# Fitting a nanobody to a helical surface of mixed polarity

A binder that covers a greasy patch edged with polar groups has two jobs: to fit the hydrocarbon closely, and to replace the hydrogen bonds to water that those groups give up. This was the problem posed by a largely helical site on a RING-type E3 ubiquitin transferase from Syncephalis pseudoplumigaleata. None of the binders here was made or assayed; their structures and binding effects were all computed.

Target sequence: MTSSAGAADAHNQADSHKRRGNELYTAQRYEDAIREYSTAIIQNPRVIAYYTNRALCYQKLEAYAAMEQDCRRAIEIDQHSGK

Starting nanobody: QVQLVESGGGLVQAGGSLRLSCAASGRTSSIFAMGWFRQAQGKEREFVATIMWSGGSTYYTNSVKGRFTISRDDATNTVYLQMNSLKPEDTAIYYCAAQTGFGVTSFRNPDQYNYWGQGTQVTVSS

Modelled complex:
């Protein structure tokens, strides 16, 4: 059963995957970084940075259609935030 | 480092049109997104529009949707803001801005943009 503390723990886990993804990106291991960002998204699907960071990986792989899809998702989240 | 230079501002009557340009130079390969903000006298700088460097996905503040179009020219690293059906409330200094690097959490927050131009004045008279 999910609680406020449980949600915070899941968000911390998602952020850990993002940080691992960032390390992999820096090491130029873009496909591995994508897997980590994808896991972060599964755990917390409304975080803009997970999508924009994954989009950066796709940019490096010249996977522009996937990059655009992630940018659109990030824009969608941003449009409905701000409160 | 990236340098941004705006142009195309001026005085125009309500209902008229202007096209702003923003030429990027320097390490332009690091650009993730470019956009426009505006600042009216006595107000805070506000988001207008952004365009993703990837496939050209665009994002607009609600008050300009249908009137403004952001676009880019990859060959010249230039972003345009076509402003149609201008209203007096569009009067502001318009700033070009670029995002680079990780950690983007908002396309609307000026603090998330790394590089800025000096601004170009747009004045819409009634």
């Amino acid at each position: 059963m999910t609680s406020s503390a449980g949600a915070a723990d899941a968000h911390n886990q998602a952020d850990s995957h993002k940080r691992r993804g960032n390390e992999l990106y820096t090491a130029q291991r873009y496909e591995d970084a994508i897997r980590e960002y994808s896991t972060a998204i599964i755990q917390n699907p409304r975080v803009i940075a997970y999508y924009t960071n994954r989009a950066l990986c796709y940019q490096k792989l010249e996977a522009y259609a996937a990059m655009e899809q992630d940018c659109r998702r990030a824009i969608e989240i941003d449009q409905h935030s701000g409160k | 480092q990236v340098q941004l230079v705006e142009s195309g501002g001026g005085l125009v009557q309500a209902g008229g049109s202007l096209r702003l340009s923003c030429a990027a130079s320097g390490r332009t390969s690091s650009i993730f997104a470019m956009g426009w903000f505006r600042q009216a006298q006595g107000k805070e700088r506000e988001f207008v529009a952004t365009i993703m460097w990837s496939g050209g996905s665009t994002y607009y503040t609600n008050s300009v949707k249908g009137r403004f179009t952001i676009s880019r020219d990859d060959a010249t690293n230039t972003v345009y803001l076509q402003m149609n059906s201008l209203k007096p409330e569009d009067t502001a200094i318009y700033y070009c801005a670029a995002q680079t690097g990780f950690g983007v959490t908002s396309f609307r927050n000026p603090d998330q943009y790394n590089y800025w131009g000096q601004g170009t004045q747009v004045t819409v008279s009634s």

Numbering runs sequentially along each chain, without an antibody scheme. At the start, the binder's F32 in CDR1 lay against the target's T52, A55, L56, M67 and C71. CDR2 covered the target from M67 to Q79, while CDR3 reached from Y25 and N53 across to D78. Each trial was made on the working design, the best one so far, and compared with it.

## Trial 1: S106Y

Predicted binding after S106Y was far worse than that of the starting design. The binder's S106, in CDR3, had only grazed the target's D78. With tyrosine there, the complex could not be modelled reliably. A large ring may not have fitted, but there were no trustworthy contacts to confirm this. The change was dropped.

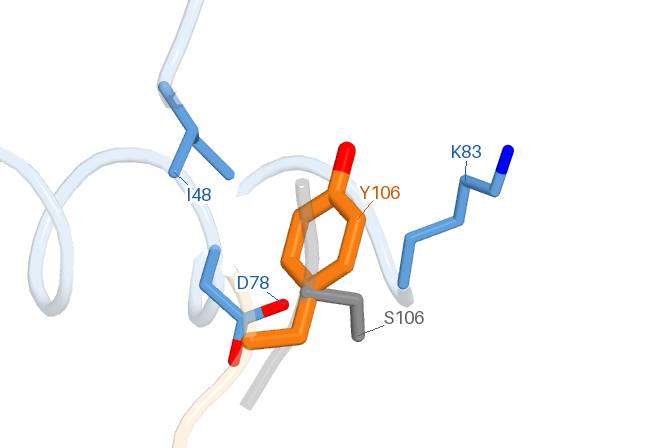
S106Y near the target's I48, D78 and K83, with the old side chain gray, the new one orange and target residues blue. Here and below, any dashes link polar atoms that lie close in one sampled model; the discussion ignores those that don't recur across predictions.

## Trial 2: G103N + T105S

The predicted consequence of G103N + T105S was stronger binding. In CDR3, G103 had hydrogen-bonded to the target's N53 through its backbone. Asparagine kept that bond and added side-chain bonds to the target's N22 and N53, as suits an amide that can both donate and accept. T105 had brushed the target's I48 and A49, whereas serine brushed only I48.

Nearby, the binder's G101 gained a backbone bond to the target's T52, and V104 traded its packing against T52 for a backbone-to-backbone bond with A49. The loop probably sat better as a whole, though neither change could be credited alone. Both entered the working design.

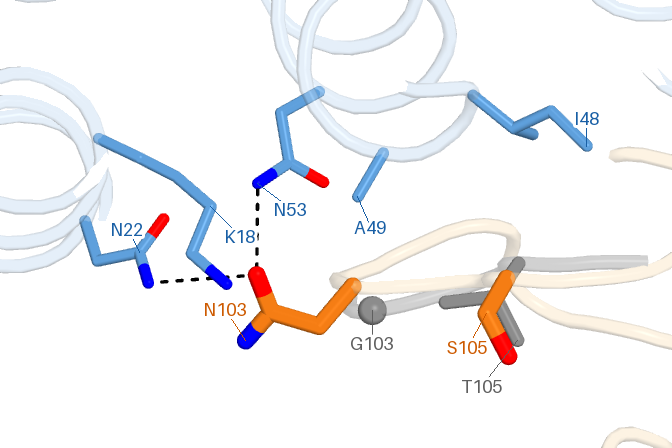
G103N + T105S with the target's K18, N22, I48, A49 and N53.

## Trial 3: S54A

The binder bearing S54A was predicted to hold the target about as well as the working design. S54, in CDR2, had rested against the target's M67; alanine touched both M67 and Y64. The hydroxyl seemed dispensable, yet the extra contact brought no clear benefit. Serine stayed.

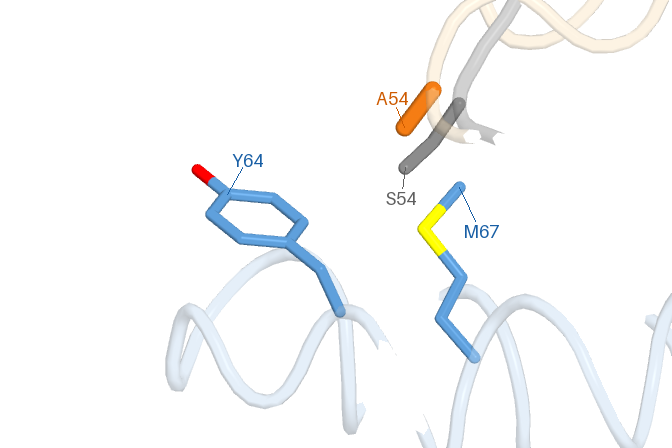
S54A beside the target's Y64 and M67.

## Trial 4: M52W + S106Q

In this binder, M52W + S106Q sharply reduced predicted binding. The flexible M52 of CDR2 had lain against the target's C71 and I75, and S106 had lightly touched I48 and D78. No dependable binding arrangement emerged for the variant. Both side chains grew, so crowding at either position was plausible. Neither change was kept.

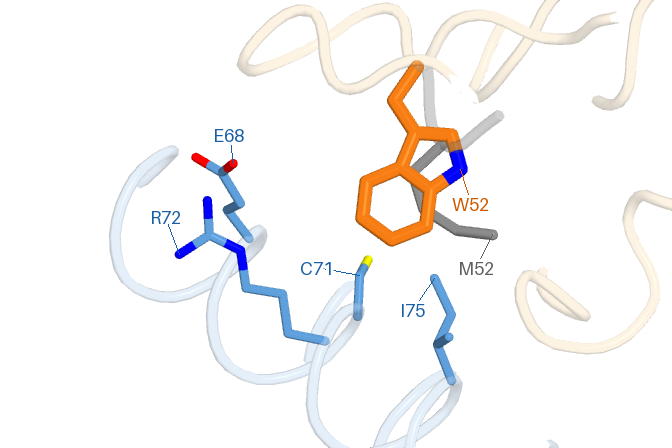
M52W with the target's E68, C71, R72 and I75.

## Trial 5: Y59L

Modelled binding after Y59L was better than that of the working design. Y59, in CDR2, had packed against the target's I75, D78 and Q79 and hydrogen-bonded to the backbone of the latter two. Leucine kept the packing without those bonds. Other binder residues gained contacts: S57 with I75, F107 with I48, and R108 with D78.

The smaller side chain may have let its neighbours settle closer, outweighing the lost bonds. Y59L was carried forward.

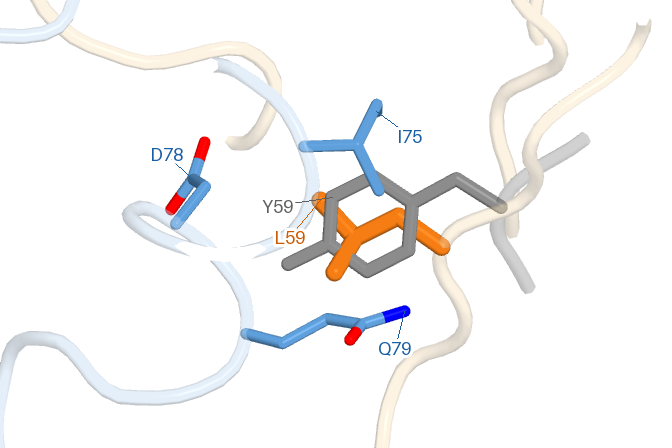
Y59L against the target's I75, D78 and Q79.

## Trial 6: Q99N + T100D

Q99N + T100D resulted in stronger predicted binding. Neither glutamine nor asparagine at CDR3 position 99 made steady contact with the target, and both residues at 100 only skimmed its L56. Further along the loop, S106 gained a hydrogen bond to the target's D78, while F107 lost packing against I48, A74 and D78.

These contacts did not readily explain the gain; an indirect effect on loop shape was possible. The pair joined the working design.

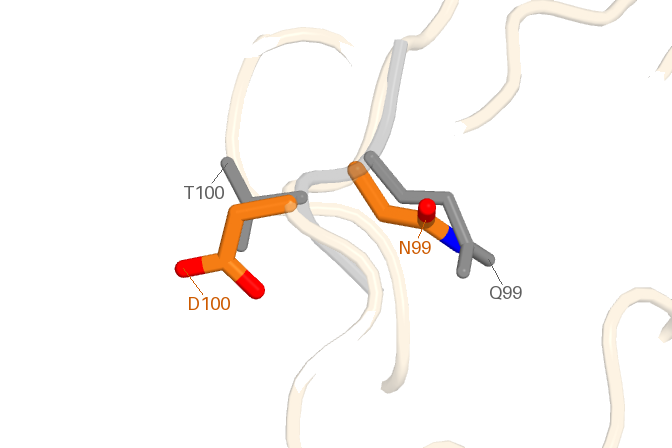
Q99N + T100D, with no target residue close enough to be drawn.

## Trial 7: S106R + F107V

The binder bearing S106R + F107V was expected to bind far less well than the working design. In place of serine's hydrogen bond to the target's D78, arginine formed a salt bridge with it and bonded to S81. Valine kept F107's backbone bond to D78 and packed against that residue, but lost the ring's contacts with T52 and I75. The binder's T58 also lost its backbone bond to Q79, and R108 shifted from G82 to K83.

An exposed salt bridge competes with water and may not have repaid the lost packing, although arginine's bulk could also have hurt. Both changes were discarded.

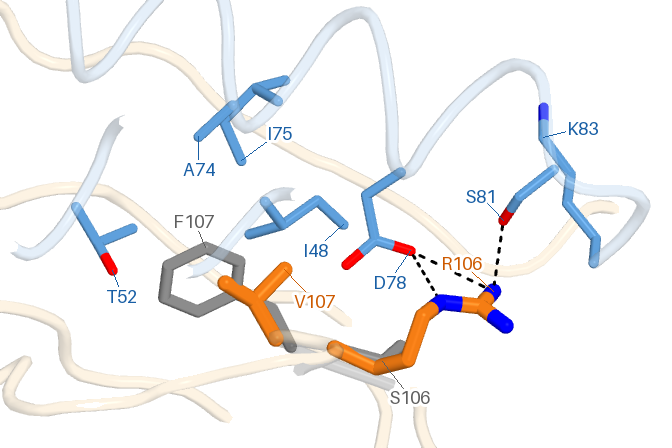
S106R + F107V with the target's I48, T52, A74, I75, D78, S81 and K83.

## Trial 8: F32Y

F32Y greatly reduced the binder's predicted affinity. Tyrosine retained phenylalanine's contacts with the target's T52, A55, L56 and C71, but lost M67 and gained no hydrogen bond. This mostly nonpolar pocket probably had neither room nor a partner for a hydroxyl, which is costly to strip of water. F32 remained.

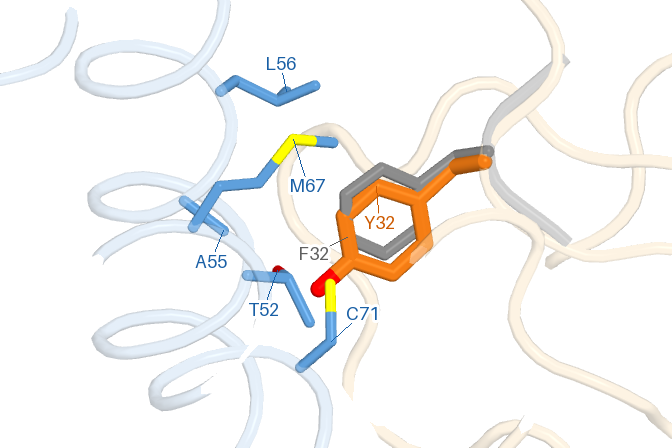
F32Y among the target's T52, A55, L56, M67 and C71.

## Trial 9: G101N

Computed binding after G101N was much worse than that of the working design. The backbone of G101, in CDR3, had bonded to the target's T52; asparagine made no lasting target contact. Glycine permits close approaches and backbone angles that other residues resist, and the loop may have needed that freedom. Glycine was retained.

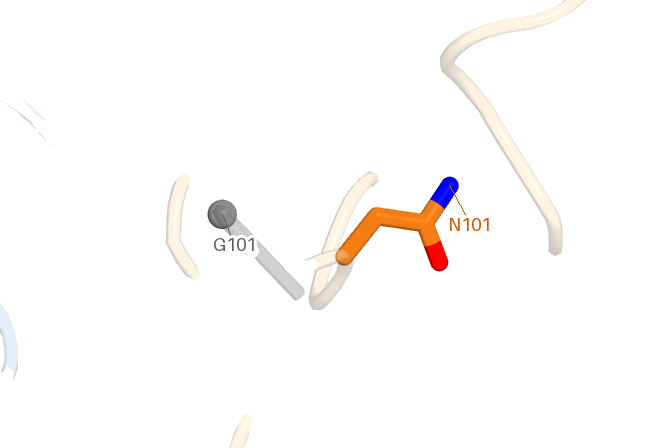
G101N, with the old binder laid onto the new pose and no target residue near enough to be drawn.

## Trial 10: N103S + R108K

The predicted consequence of N103S + R108K was essentially preserved binding. Serine kept the side-chain and backbone bonds to the target's N53 but gave up N22. Lysine, also in CDR3, kept arginine's bond to the backbone of D78 and packed against that residue, losing the salt bridge and the G82 contact. Neither the N22 bond nor the salt bridge therefore looked essential. The working design stood.

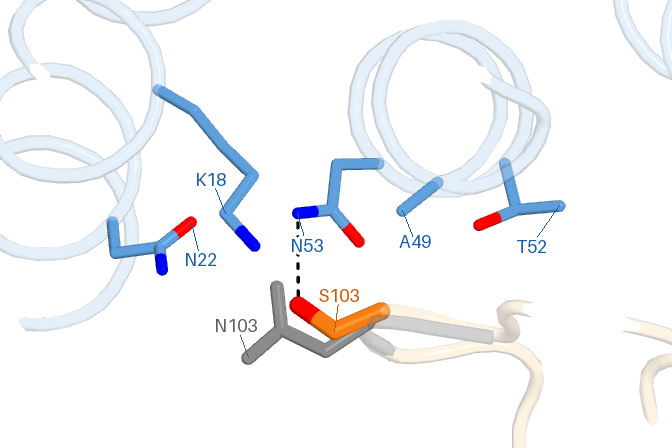
N103S with the target's K18, N22, A49, T52 and N53.

## Trial 11: M52L + L59Y

The binder bearing M52L + L59Y was predicted to grip the target less well than the working design. Leucine at 52 touched the target's C71 and I75, as methionine had. The restored tyrosine at 59 added I75 packing and a D78 hydrogen bond to leucine's contacts with D78 and Q79, while the binder's R108 lost G82.

The decline agreed with the earlier preference for L59, but M52L may have contributed. The pair was set aside.

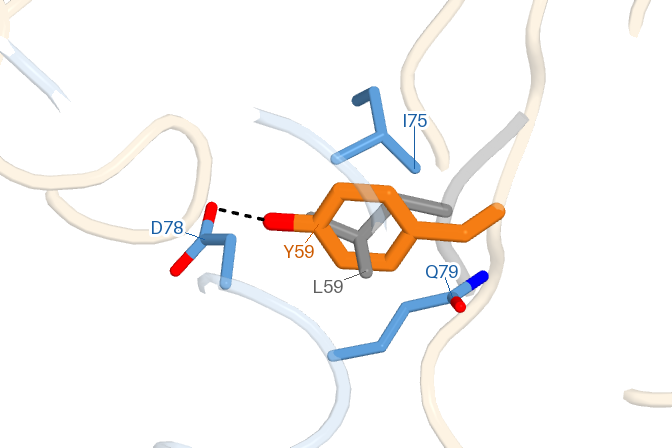
L59Y beside the target's I75, D78 and Q79.

## Trial 12: S54A

Tried again in the updated binder, S54A did not appreciably alter predicted binding. Alanine kept serine's contact with the target's M67, this time adding E68. Either small side chain appeared acceptable, and serine was left in place.

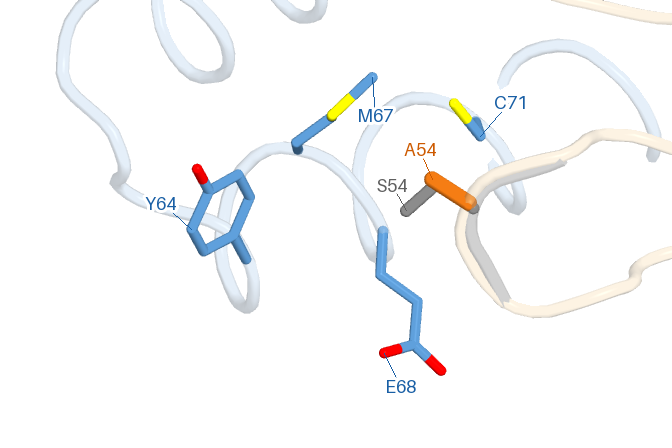
S54A with the target's Y64, M67, E68 and C71.

## Trial 13: G55L

Predicted binding after G55L was worse than that of the working design. G55, in CDR2, had scarcely reached the target's E68, whereas leucine pressed against E68, C71 and R72. The binder's R108 gained packing with D78, but F32 and S54 both lost M67. The added bulk may have displaced better contacts while putting hydrocarbon beside charged groups. G55 stayed.

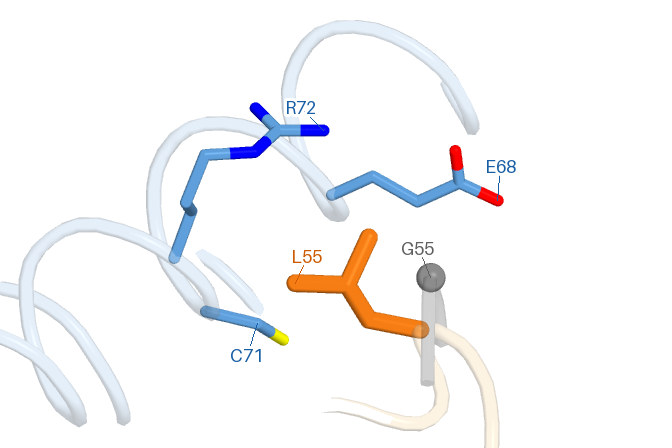
G55L against the target's E68, C71 and R72.

## Trial 14: T50V + R108H

T50V + R108H left modelled binding about the same. At CDR2 position 50, valine only grazed the target's I75, like threonine before it. Histidine hydrogen-bonded to D78, without arginine's salt bridge or G82 contact. The binder's S106 lost its D78 bond, and F107 moved its packing from T52 toward A74 and D78. This edge of the interface seemed to accept several arrangements. Neither change was adopted.

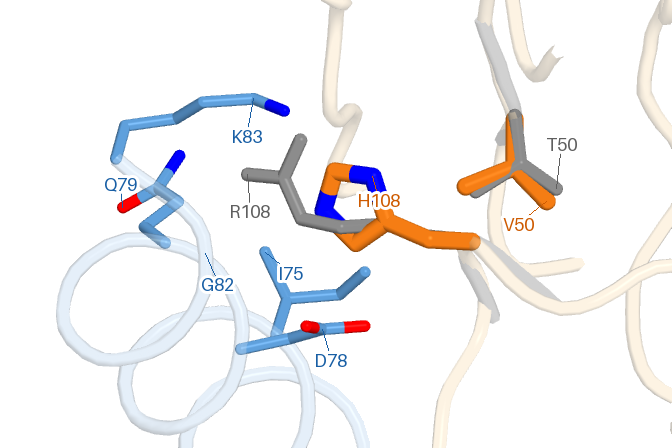
T50V + R108H with the target's I75, D78, Q79, G82 and K83.

## Trial 15: F32L + F107L

The binder bearing F32L + F107L was expected to bind far more weakly than the working design. Leucine at 32 kept the target's T52 and C71 but lost A55, L56 and M67. Leucine at 107 kept I75 and the backbone bond to D78 but lost T52. The binder's S29 gained a backbone bond to Q59, and R108 lost G82. The leucines probably left space that the broad rings had filled. Both were rejected.

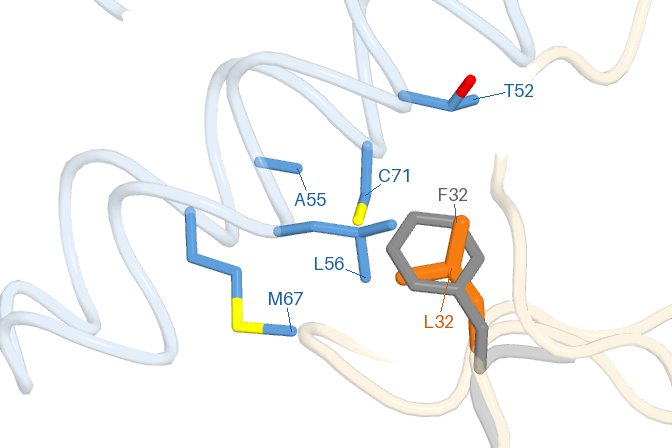
F32L among the target's T52, A55, L56, M67 and C71.

## Trial 16: F32L + F107Y

In this binder, F32L + F107Y reduced predicted binding. Leucine at 32 retained only the target's L56, while tyrosine at 107 preserved phenylalanine's packing against T52 and I75 and its backbone bond to D78. The binder's S29 bonded to Q59 and V104 gained I48, but G101 lost its bond to T52.

This variant differed from the previous one only at 107, so its milder decline suggested that a ring suited that position better than leucine. It was not kept.

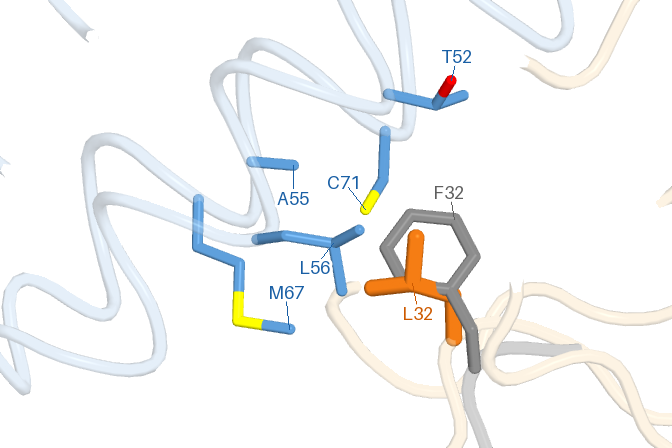
F32L, from the variant carrying F107Y, with the target's T52, A55, L56, M67 and C71.

## What this target wants

The best design came from trial 6 and carried Y59L + Q99N + T100D + G103N + T105S. Its interface was modelled with confidence, and its predicted binding was far better than at the start.

Final nanobody: QVQLVESGGGLVQAGGSLRLSCAASGRTSSIFAMGWFRQAQGKEREFVATIMWSGGSTLYTNSVKGRFTISRDDATNTVYLQMNSLKPEDTAIYYCAANDGFNVSSFRNPDQYNYWGQGTQVTVSS

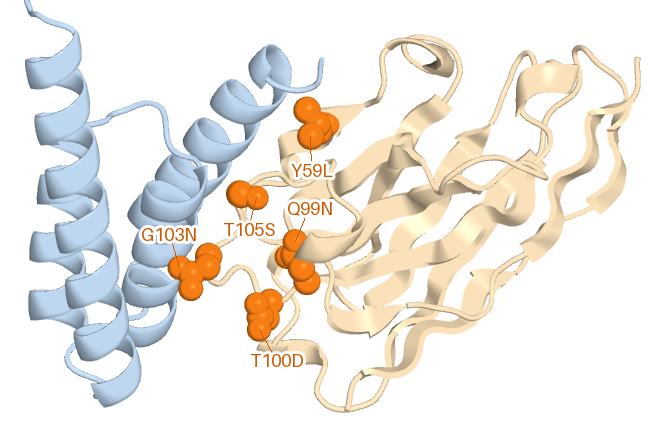
The final complex, with the target pale blue, the binder pale orange and side chains that differ from the start as orange spheres.

The predictions favored phenylalanine at binder position 32, filling the pocket around the target's A55, L56 and M67, and an aromatic ring at 107 against T52 and I75. Leucine was preferred to tyrosine at 59. M52 covered the target's C71 and I75, and F102 lay against N22, Y25, N53 and L56, though neither was varied alone.

Among the polar contacts, they favored glycine at 101 for its backbone bond to the target's T52, and a small hydrogen-bonding side chain at 103 facing N53. Binder position 108 appeared to accept arginine, lysine or histidine as a partner for D78, and 54 took serine or alanine.

They argued against a hydroxyl on the ring at 32, smaller aliphatic replacements at 32 or 107, and added bulk at 55, 101 or 106. Extra contacts were poor guides when they came at the expense of the existing fit.